# Nanobody replacements against a bacterial ChrB C-terminal domain-containing protein

Target sequence: MKWVTRAHVHVDRVACPWLISRFIDAQAEFIFVAEELVLEEIRKEGAIPFDIEDAELGHQEGQCSFISILKKYRIKDPAVWALAEVVNAADTDKMNENPFASGLEAIARGFSLTHPNDFENLEKQFPVYDALYAYFRLNKG

Starting nanobody, numbered sequentially along the chain: QVQLQESGGGLVQAGGSLRLSCAVSGITSGSNDLYWYRQAPGKQRELVAIILRLKKTDYADSAKGRFTISRDNTKNTVYLQMDNLKPEDTAVYYCNALEGLRRYWGQGTQVTVSS

The two are predicted to dock like this:
């Protein structure tokens, strides 16, 4: 399936592709475009929108899109839900709500500076998410 | 489980109006994005209009200014109001929703615009 969001990934727009590719759609193809072009990619490519204002896989009730995706696809893995707390705190500027949140936000900001191309950025950040997931498997599973 | 049922199609003269409806079941009302597509004879199915979960809308260029998508979450229903219809709008119209990794389609409703 093709999936579309806004270009220049940060926190939620890195975490969601990781979640989708690891747990939902092994053949996911990601499209990153300027915000005003997102609905055109849905029209043109049939792409599934995520982390888009007002969409079903966007922020809901003050929570990040990662959580909306977990709920929609009924993912119950406790380690993924532990990771969701980090992502939500980092993405919604609630750094005091989770001890890992400021670290994840800083890493995301750093990779935006060193790897501004979104696909290269994801390639570098996915191992960070894999490591955090493995860490939470030891402590939550 | 997911079912979509279109209605409201028919024959109309150019310049006329029609309102299409699509009843959605098997998805929690108000939780999903909804779509209208159409397929003219010998052509590929094309997206006409989108309404997102929180009612933000967009349209294909051929529909802008003439068509209006809306939703009623109390009835789990999406509408397509089509005004100033043209012969090139003749097609089978389909509503669509995403559930899991699949797009679910209704059976379609025929719209025929005579000149």
């Amino acid at each position: 399936m093709k999936w579309v969001t806004r270009a220049h990934v940060h926190v939620d727009r890195v975490a969601c592709p990781w979640l989708i590719s690891r747990f939902i759609d092994a053949q996911a193809e990601f499209i990153f475009v300027a915000e005003e072009l997102v609905l055109e990619e849905i029209r043109k490519e049939g792409a599934i929108p995520f982390d888009i204002e007002d969409a079903e896989l966007g922020h809901q009730e003050g929570q990040c899109s990662f959580i909306s995706i977990l709920k929609k696809y009924r993912i119950k893995d406790p380690a993924v839900w532990a990771l969701a707390e980090v992502v939500n705190a980092a993405d919604t500027d609630k750094m005091n709500e989770n001890p890992f949140a400021s670290g994840l936000e800083a890493i995301a900001r750093g990779f935006s500076l060193t790897h501004p191309n979104d696909f290269e950025n994801l390639e570098k950040q996915f191992p960070v998410y894999d490591a955090l997931y493995a860490y939470f498997r030891l402590n939550k599973g | 489980q997911v079912q979509l049922q279109e209605s409201g199609g028919g024959l109309v003269q150019a310049g006329g109006s029609l309102r299409l409806s699509c009843a959605v079941s098997g998805i929690t009302s108000g939780s999903n994005d909804l779509y209208w597509y159409r397929q003219a004879p010998g052509k590929q199915r094309e997206l006409v209009a989108i309404i997102l979960r929180l009612k933000k809308t967009d349209y294909a260029d051929s529909a802008k200014g003439r068509f209006t998508i809306s939703r009623d979450n109390t009835k789990n229903t999406v509408y397509l109001q089509m005004d100033n219809l043209k012969p090139e709008d003749t097609a089978v119209y389909y509503c669509n929703a995403l559930e899991g990794l699949r797009r679910y389609w209704g059976q379609g409703t025929q719209v025929t615009v005579s000149s």

Every structure and effect reported here is predicted by computation rather than measured.

## Phe35, Lys52 and Pro101

Giving the binder phenylalanine in place of Tyr35, lysine in place of Leu52 and proline in place of Leu101 is predicted to be very detrimental to binding. Originally, Tyr35 rests on target Ile42, Leu52 on target Leu39, Asp54 and Ala55, and Leu101 on target Met1, Trp3, Ile24 and Asp25. The candidate has no reliable placement, perhaps because charge and proline disturb this packing. The starting design remains the incumbent, the best so far.

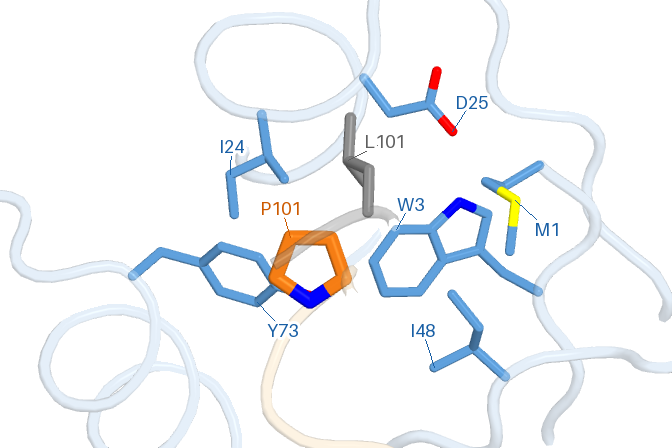
Binder Pro101 (new, orange) overlays Leu101 (old, gray) in the earlier pose, near target Met1, Trp3 and Ile24 (blue). Throughout, dashed lines are the polar contacts of just the one model drawn; the description keeps to bonds found in a majority of the models.

## Gly54 and Arg56

With glycine in place of Leu54 and arginine in place of Lys56, predicted binding improves. Gly54 gives up leucine's packing against target Asp54 but keeps their backbone hydrogen bond, while Arg56 lies against that aspartate as lysine did. Glycine's flexibility may ease the backbone pairing, though neither replacement is tested alone. Both carry forward.

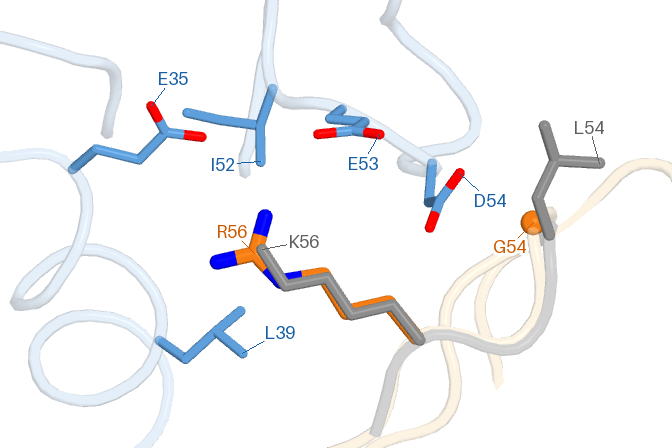
Binder Gly54 and Arg56 appear with target Glu35, Glu53 and Asp54.

## Glu33, Leu53 and Lys54

Given glutamate in place of Asp33, leucine in place of Arg53 and lysine in place of Gly54, the binder is expected to bind far worse. Position 33 loses its packing on target Ala55 and Glu56 and one hydrogen bond to the latter. Leu53 trades target Gln60 for Ala55, which binder Leu52 releases, and Lys54 adds contact with target Asp54. The longer glutamate may fit this close approach poorly.

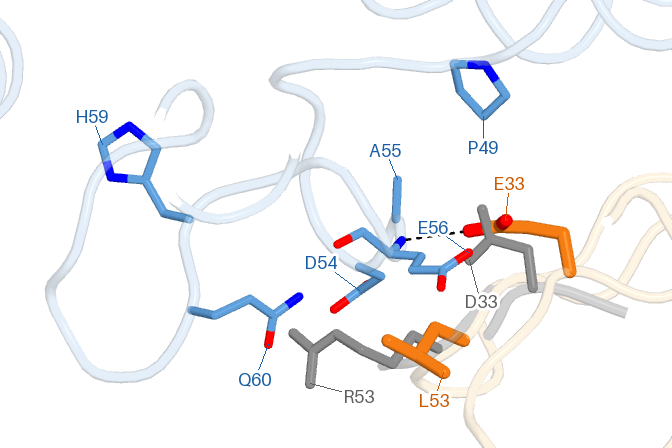
Binder Glu33 and Leu53 appear with target Ala55, Glu56 and Gln60.

## Arg52 and Leu103

Modelled affinity with arginine in place of Leu52 and leucine in place of Arg103 stands far below the incumbent's. Leu52 had touched target Asp54 and Ala55, and Arg103 had hydrogen-bonded to the backbone of target Gly46. No dependable complex emerges, so the cause stays open.

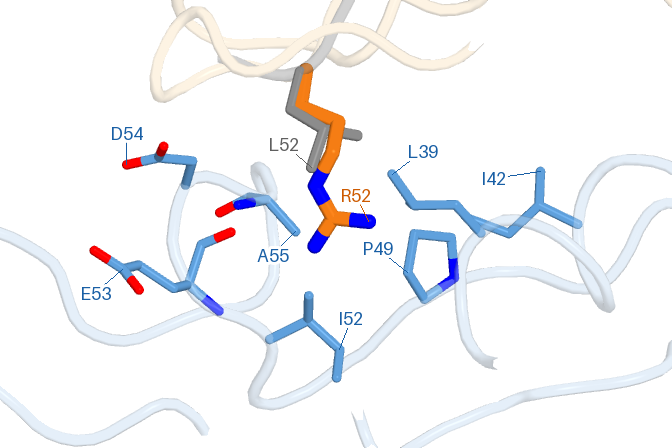
Binder Arg52 is laid onto the earlier pose near target Asp54 and Ala55.

## Met50, Asp54 and Ile100

Next come methionine in place of Ile50, aspartate in place of Gly54 and isoleucine in place of Gly100. The prediction is sharply reduced binding. The old residues meet target Ile42, Asp54 and Tyr73 respectively, both glycines through their backbones. The candidate's position is uncertain, but an acid facing target Asp54 could be repelled.

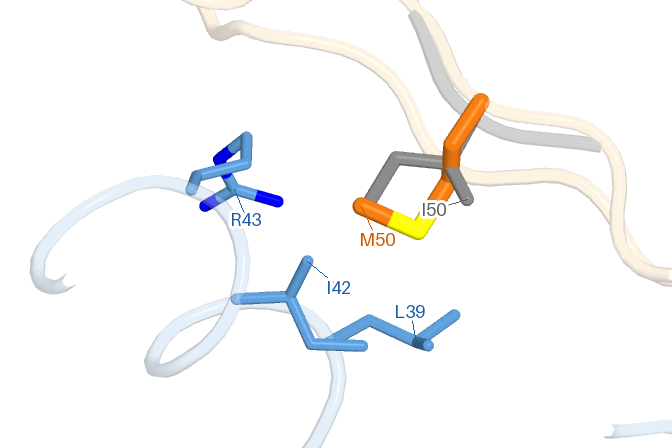
Binder Met50 is laid onto the earlier pose near target Leu39, Ile42 and Arg43.

## Tyr31, Arg32 and Lys54

Tyrosine in place of Ser31, arginine in place of Asn32 and lysine in place of Gly54 are together predicted to be detrimental to binding. Ser31 and Asn32 only graze target Glu56 and Lys72. Tyr31 gains nothing, while Arg32 brings positive charge near that lysine. Repulsion may outweigh the packing Lys54 adds against target Asp54.

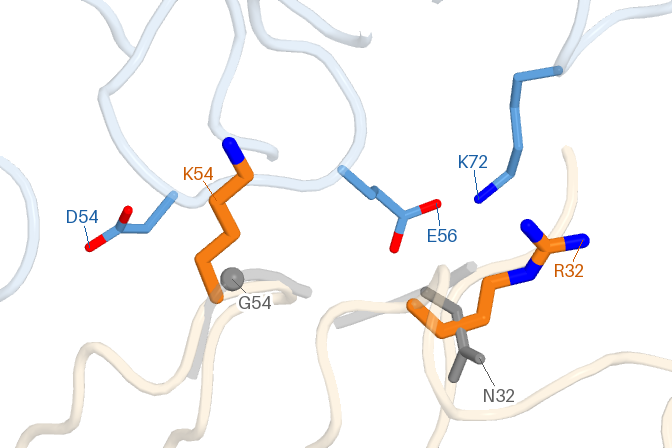
Binder Arg32 and Lys54 appear with target Asp54, Glu56 and Lys72.

## Leu35 and Val99

With leucine in place of Tyr35 and valine in place of Glu99, predicted binding worsens. Position 35 still brushes target Ile42 but no longer Pro49, and valine cannot keep glutamate's salt bridge to target Lys72. New hydrogen bonds, from binder Ser31 and Asn32 to that lysine and from binder Arg56 to target Asp54, apparently fail to compensate.

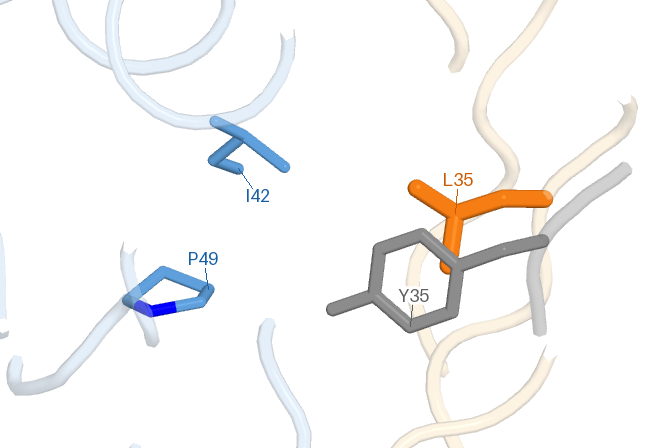
Binder Leu35 appears with target Ile42 and Pro49.

## Thr31 and Asn33

Given threonine in place of Ser31 and asparagine in place of Asp33, the binder is predicted to bind far worse. Thr31 stays peripheral. Asn33 removes a negative charge beside target Glu56, seemingly a relief, yet drops a hydrogen bond to it, and binder Glu99 now nears that acid. Binder Ile50 and Arg103 also release target Ile42 and Gly46, suggesting a wider shift.

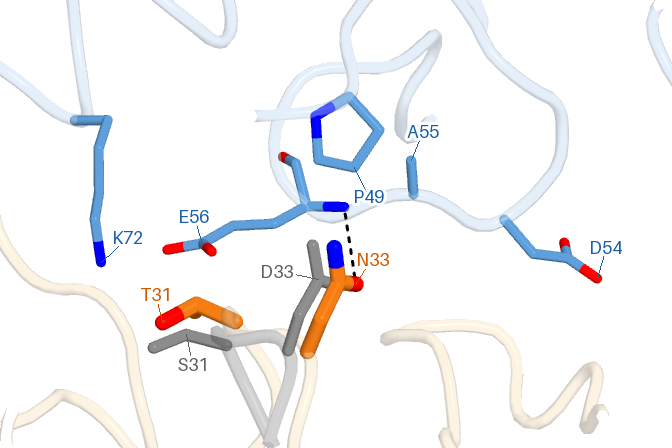
Binder Thr31 and Asn33 appear with target Ala55, Glu56 and Lys72.

## Asp54 and Phe101

Expected affinity with aspartate in place of Gly54 and phenylalanine in place of Leu101 falls far below the incumbent's. The binding arrangement is unresolved. The new acid might repel target Asp54, glycine's backbone partner, or the rigid ring might not fit leucine's place against target Met1 and Trp3.

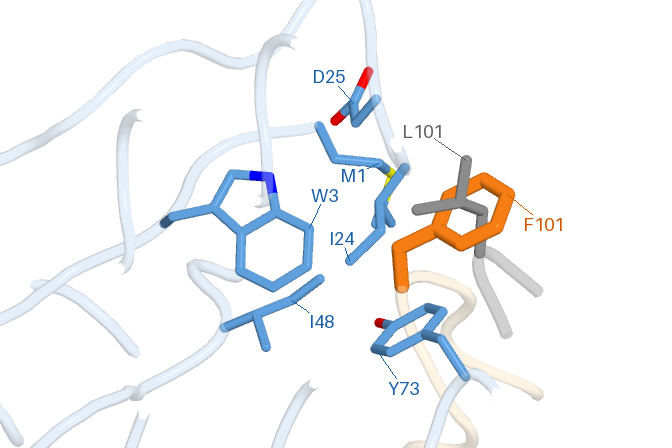
Binder Phe101 appears with target Met1, Trp3, Ile24 and Asp25.

## Glu35 and Gly52

Consider glutamate in place of Tyr35 and glycine in place of Leu52. The prediction is much weaker binding, with no trustworthy placement. Glycine removes the side chain that met target Asp54 and Ala55, while glutamate may put charge where tyrosine skimmed the target's nonpolar Ile42 and Pro49.

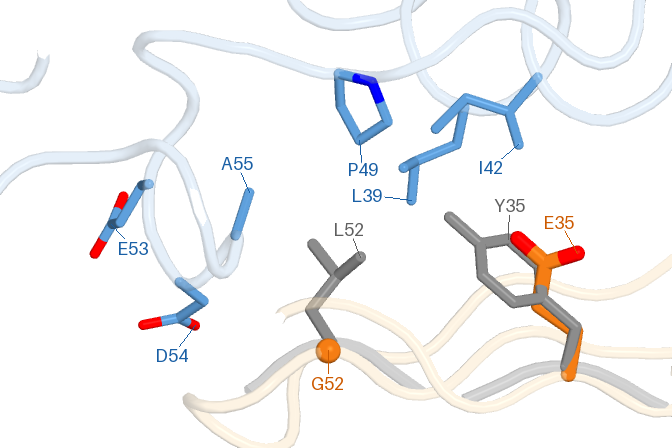
Binder Glu35 and Gly52 are laid onto the earlier pose near target Ile42, Pro49 and Ala55.

## Ala52 and Trp99

Alanine in place of Leu52 with tryptophan in place of Glu99 is expected to be very harmful to binding. The model cannot seat this candidate reliably. Alanine may be too short to cover target Asp54 and Ala55, and tryptophan lacks the charge to pair with target Lys72.

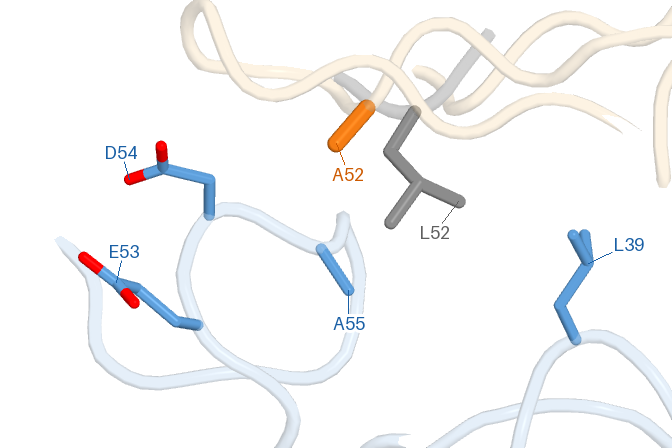
Binder Ala52 appears with target Leu39, Asp54 and Ala55.

## Val52, Leu53 and Tyr99

With valine in place of Leu52, leucine in place of Arg53 and tyrosine in place of Glu99, predicted binding worsens greatly. The new contacts are uncertain. Plausible costs include shorter reach toward target Ala55, lost positive charge near target Glu56 and no salt bridge to target Lys72.

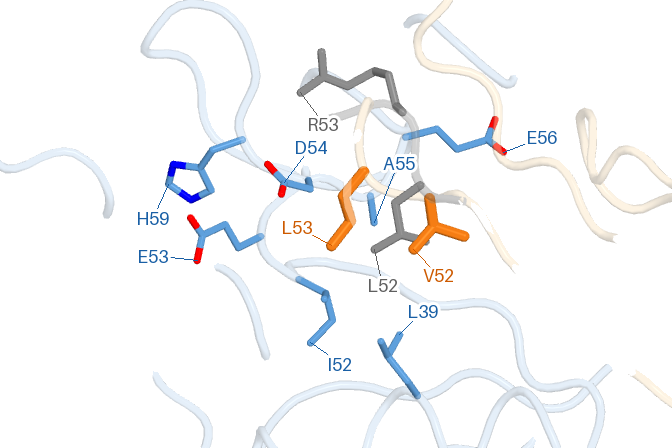
Binder Val52 and Leu53 are laid onto the earlier pose near target Asp54, Ala55 and Glu56.

## Lys32, Phe52 and Phe103

Given lysine in place of Asn32, phenylalanine in place of Leu52 and phenylalanine in place of Arg103, the binder is predicted to bind better. Lys32 forms a salt bridge with target Glu56, although target Lys72 is close. Phe52 keeps target Asp54 and Ala55 and adds Ile52. Phe103 exchanges the hydrogen bond to target Gly46 for packing against target Met1 and Ile48.

Binder Leu47 also reaches target Leu39, and binder Arg56 gains hydrogen bonds to target Glu53 and Asp54. Charge pairing and broader nonpolar contact may both contribute. All three replacements enter the incumbent.

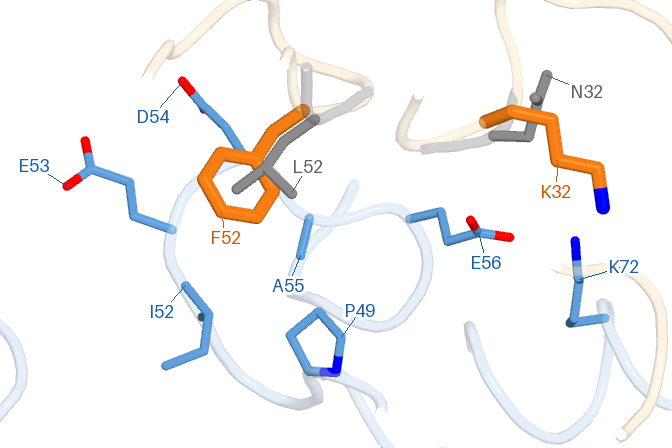
Binder Lys32 and Phe52 appear with target Ile52, Ala55, Glu56 and Lys72.

## Ala100 and Ile101

Computed affinity with alanine in place of Gly100 and isoleucine in place of Leu101 stands below the incumbent's. Ala100 preserves the backbone hydrogen bond to target Tyr73, but Ile101 loses target Met1, Ile24 and Asp25, retaining only Trp3. Isoleucine branches nearer the backbone than leucine, so shape probably matters here beyond hydrophobicity.

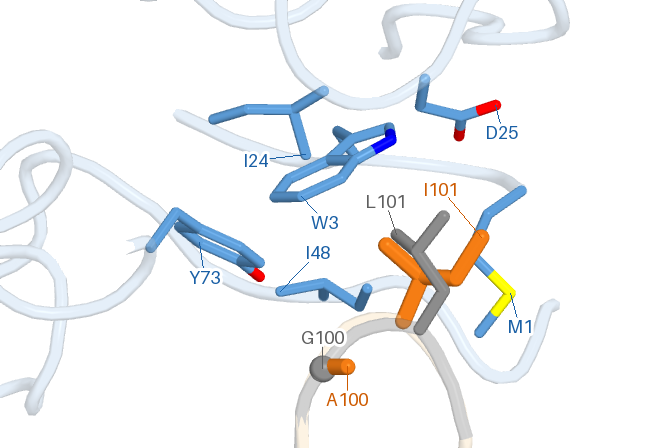
Binder Ala100 and Ile101 appear with target Met1, Trp3 and Tyr73.

## Phe29 and Phe58

Now take phenylalanine in place of both Ser29 and Asp58. The prediction is enhanced binding. Position 29 has no stable target contact before or after. Position 58 stays against target Leu39, whose nonpolar side chain plausibly prefers a ring to an acid. Binder Arg56 trades its hydrogen bonds to target Glu53 and Asp54 for a salt bridge with that glutamate. Both replacements are kept.

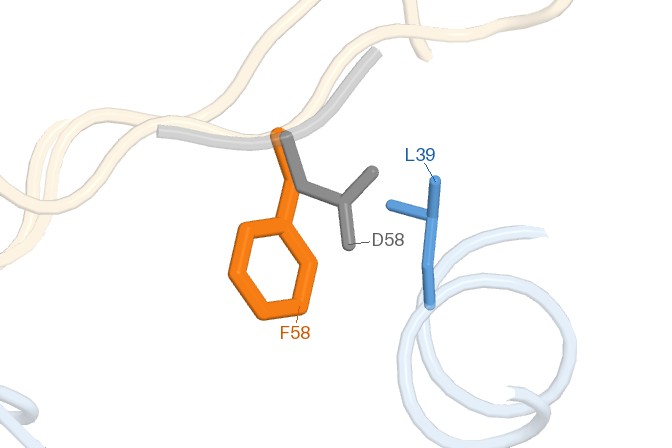
Binder Phe58 appears with target Leu39.

## Tyr31 and Trp52

Tyrosine in place of Ser31 with tryptophan in place of Phe52 is predicted to be detrimental to binding. Tyr31 keeps the backbone hydrogen bond to target Lys72 but loses serine's side-chain bond. Trp52 adds target Ile42 and Pro49, and binder Arg56 engages target Glu53 further. The lost bond or crowding may outweigh these gains, though the contacts do not settle it.

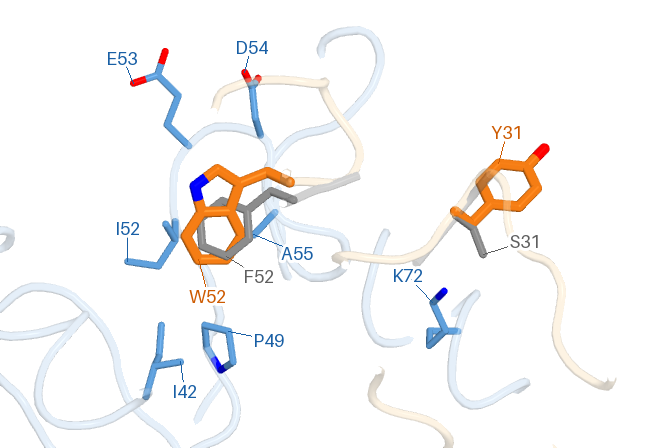
Binder Tyr31 and Trp52 appear with target Ile42, Pro49 and Lys72.

## Tyr54 and His98

With tyrosine in place of Gly54 and histidine in place of Leu98, predicted binding drops steeply, and no convincing complex forms. Tyrosine could hinder the backbone pairing with target Asp54, while polar histidine may suit target Ile48 less well than leucine does.

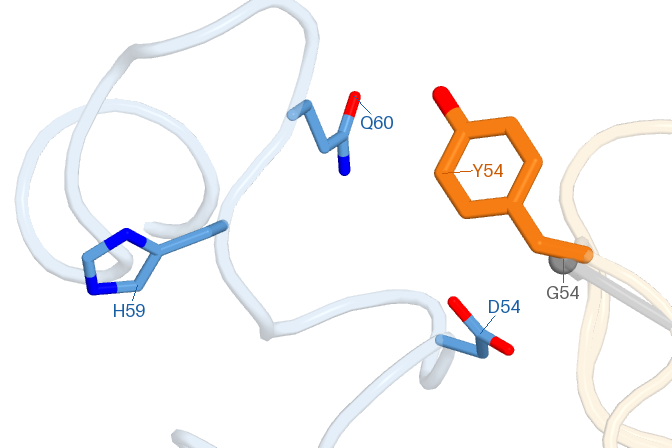
Binder Tyr54 appears with target Asp54, His59 and Gln60.

## Tyr52 and Pro54

Given tyrosine in place of Phe52 and proline in place of Gly54, the binder is expected to bind far worse. Its placement is unreliable. Proline constrains the backbone and lacks an amide hydrogen, which could break the pairing with target Asp54. Tyrosine's hydroxyl may also sit poorly near target Ile52 and Ala55.

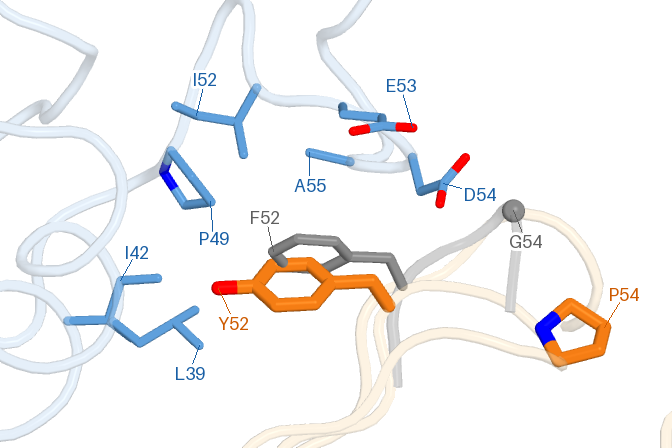
Binder Tyr52 and Pro54 are laid onto the earlier pose near target Ile52, Asp54 and Ala55.

## The final design and the target's preferences

The best design carries Phe29, Lys32, Phe52, Gly54, Arg56, Phe58 and Phe103, and is predicted to bind far better than the start.

Final sequence: QVQLQESGGGLVQAGGSLRLSCAVSGITFGSKDLYWYRQAPGKQRELVAIIFRGKRTFYADSAKGRFTISRDNTKNTVYLQMDNLKPEDTAVYYCNALEGLRFYWGQGTQVTVSS

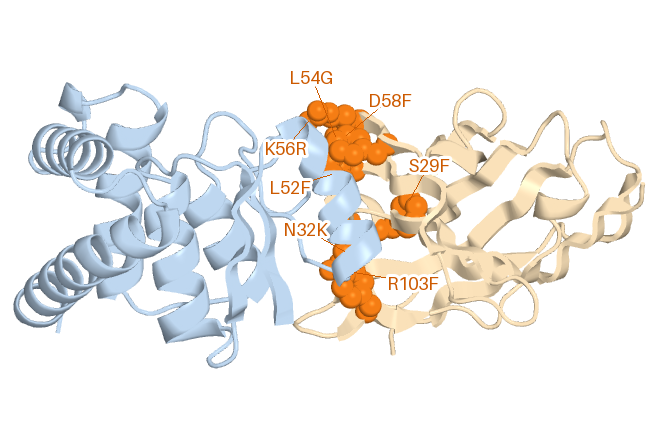
The final complex shows the target in pale blue, the binder in pale orange and the changed side chains as orange spheres.

The predictions favor nonpolar cover on two target patches. Binder Tyr35, Leu47, Ile50 and Phe58 gather around target Leu39 and Ile42, while binder Leu98, Leu101 and Phe103 cover target Met1, Trp3 and Ile48.

Along the target's acidic stretch from Glu53 to Glu56, they favor a binder with phenylalanine at 52, backbone pairing through Arg53 and Gly54, positive side chains at 32 and 56, and hydrogen bonds from Asp33 despite its charge. Small residues at binder positions 31 and 100 supply hydrogen bonds to target Lys72 and Tyr73.

They disfavor candidates that make binder position 52 smaller, charged or larger than phenylalanine, or that replace Asp33, Tyr35, Gly54 or Leu101. The same holds for Glu99, although its salt bridge is absent from the final model. Because every candidate combines replacements, each preference at a single position remains an inference.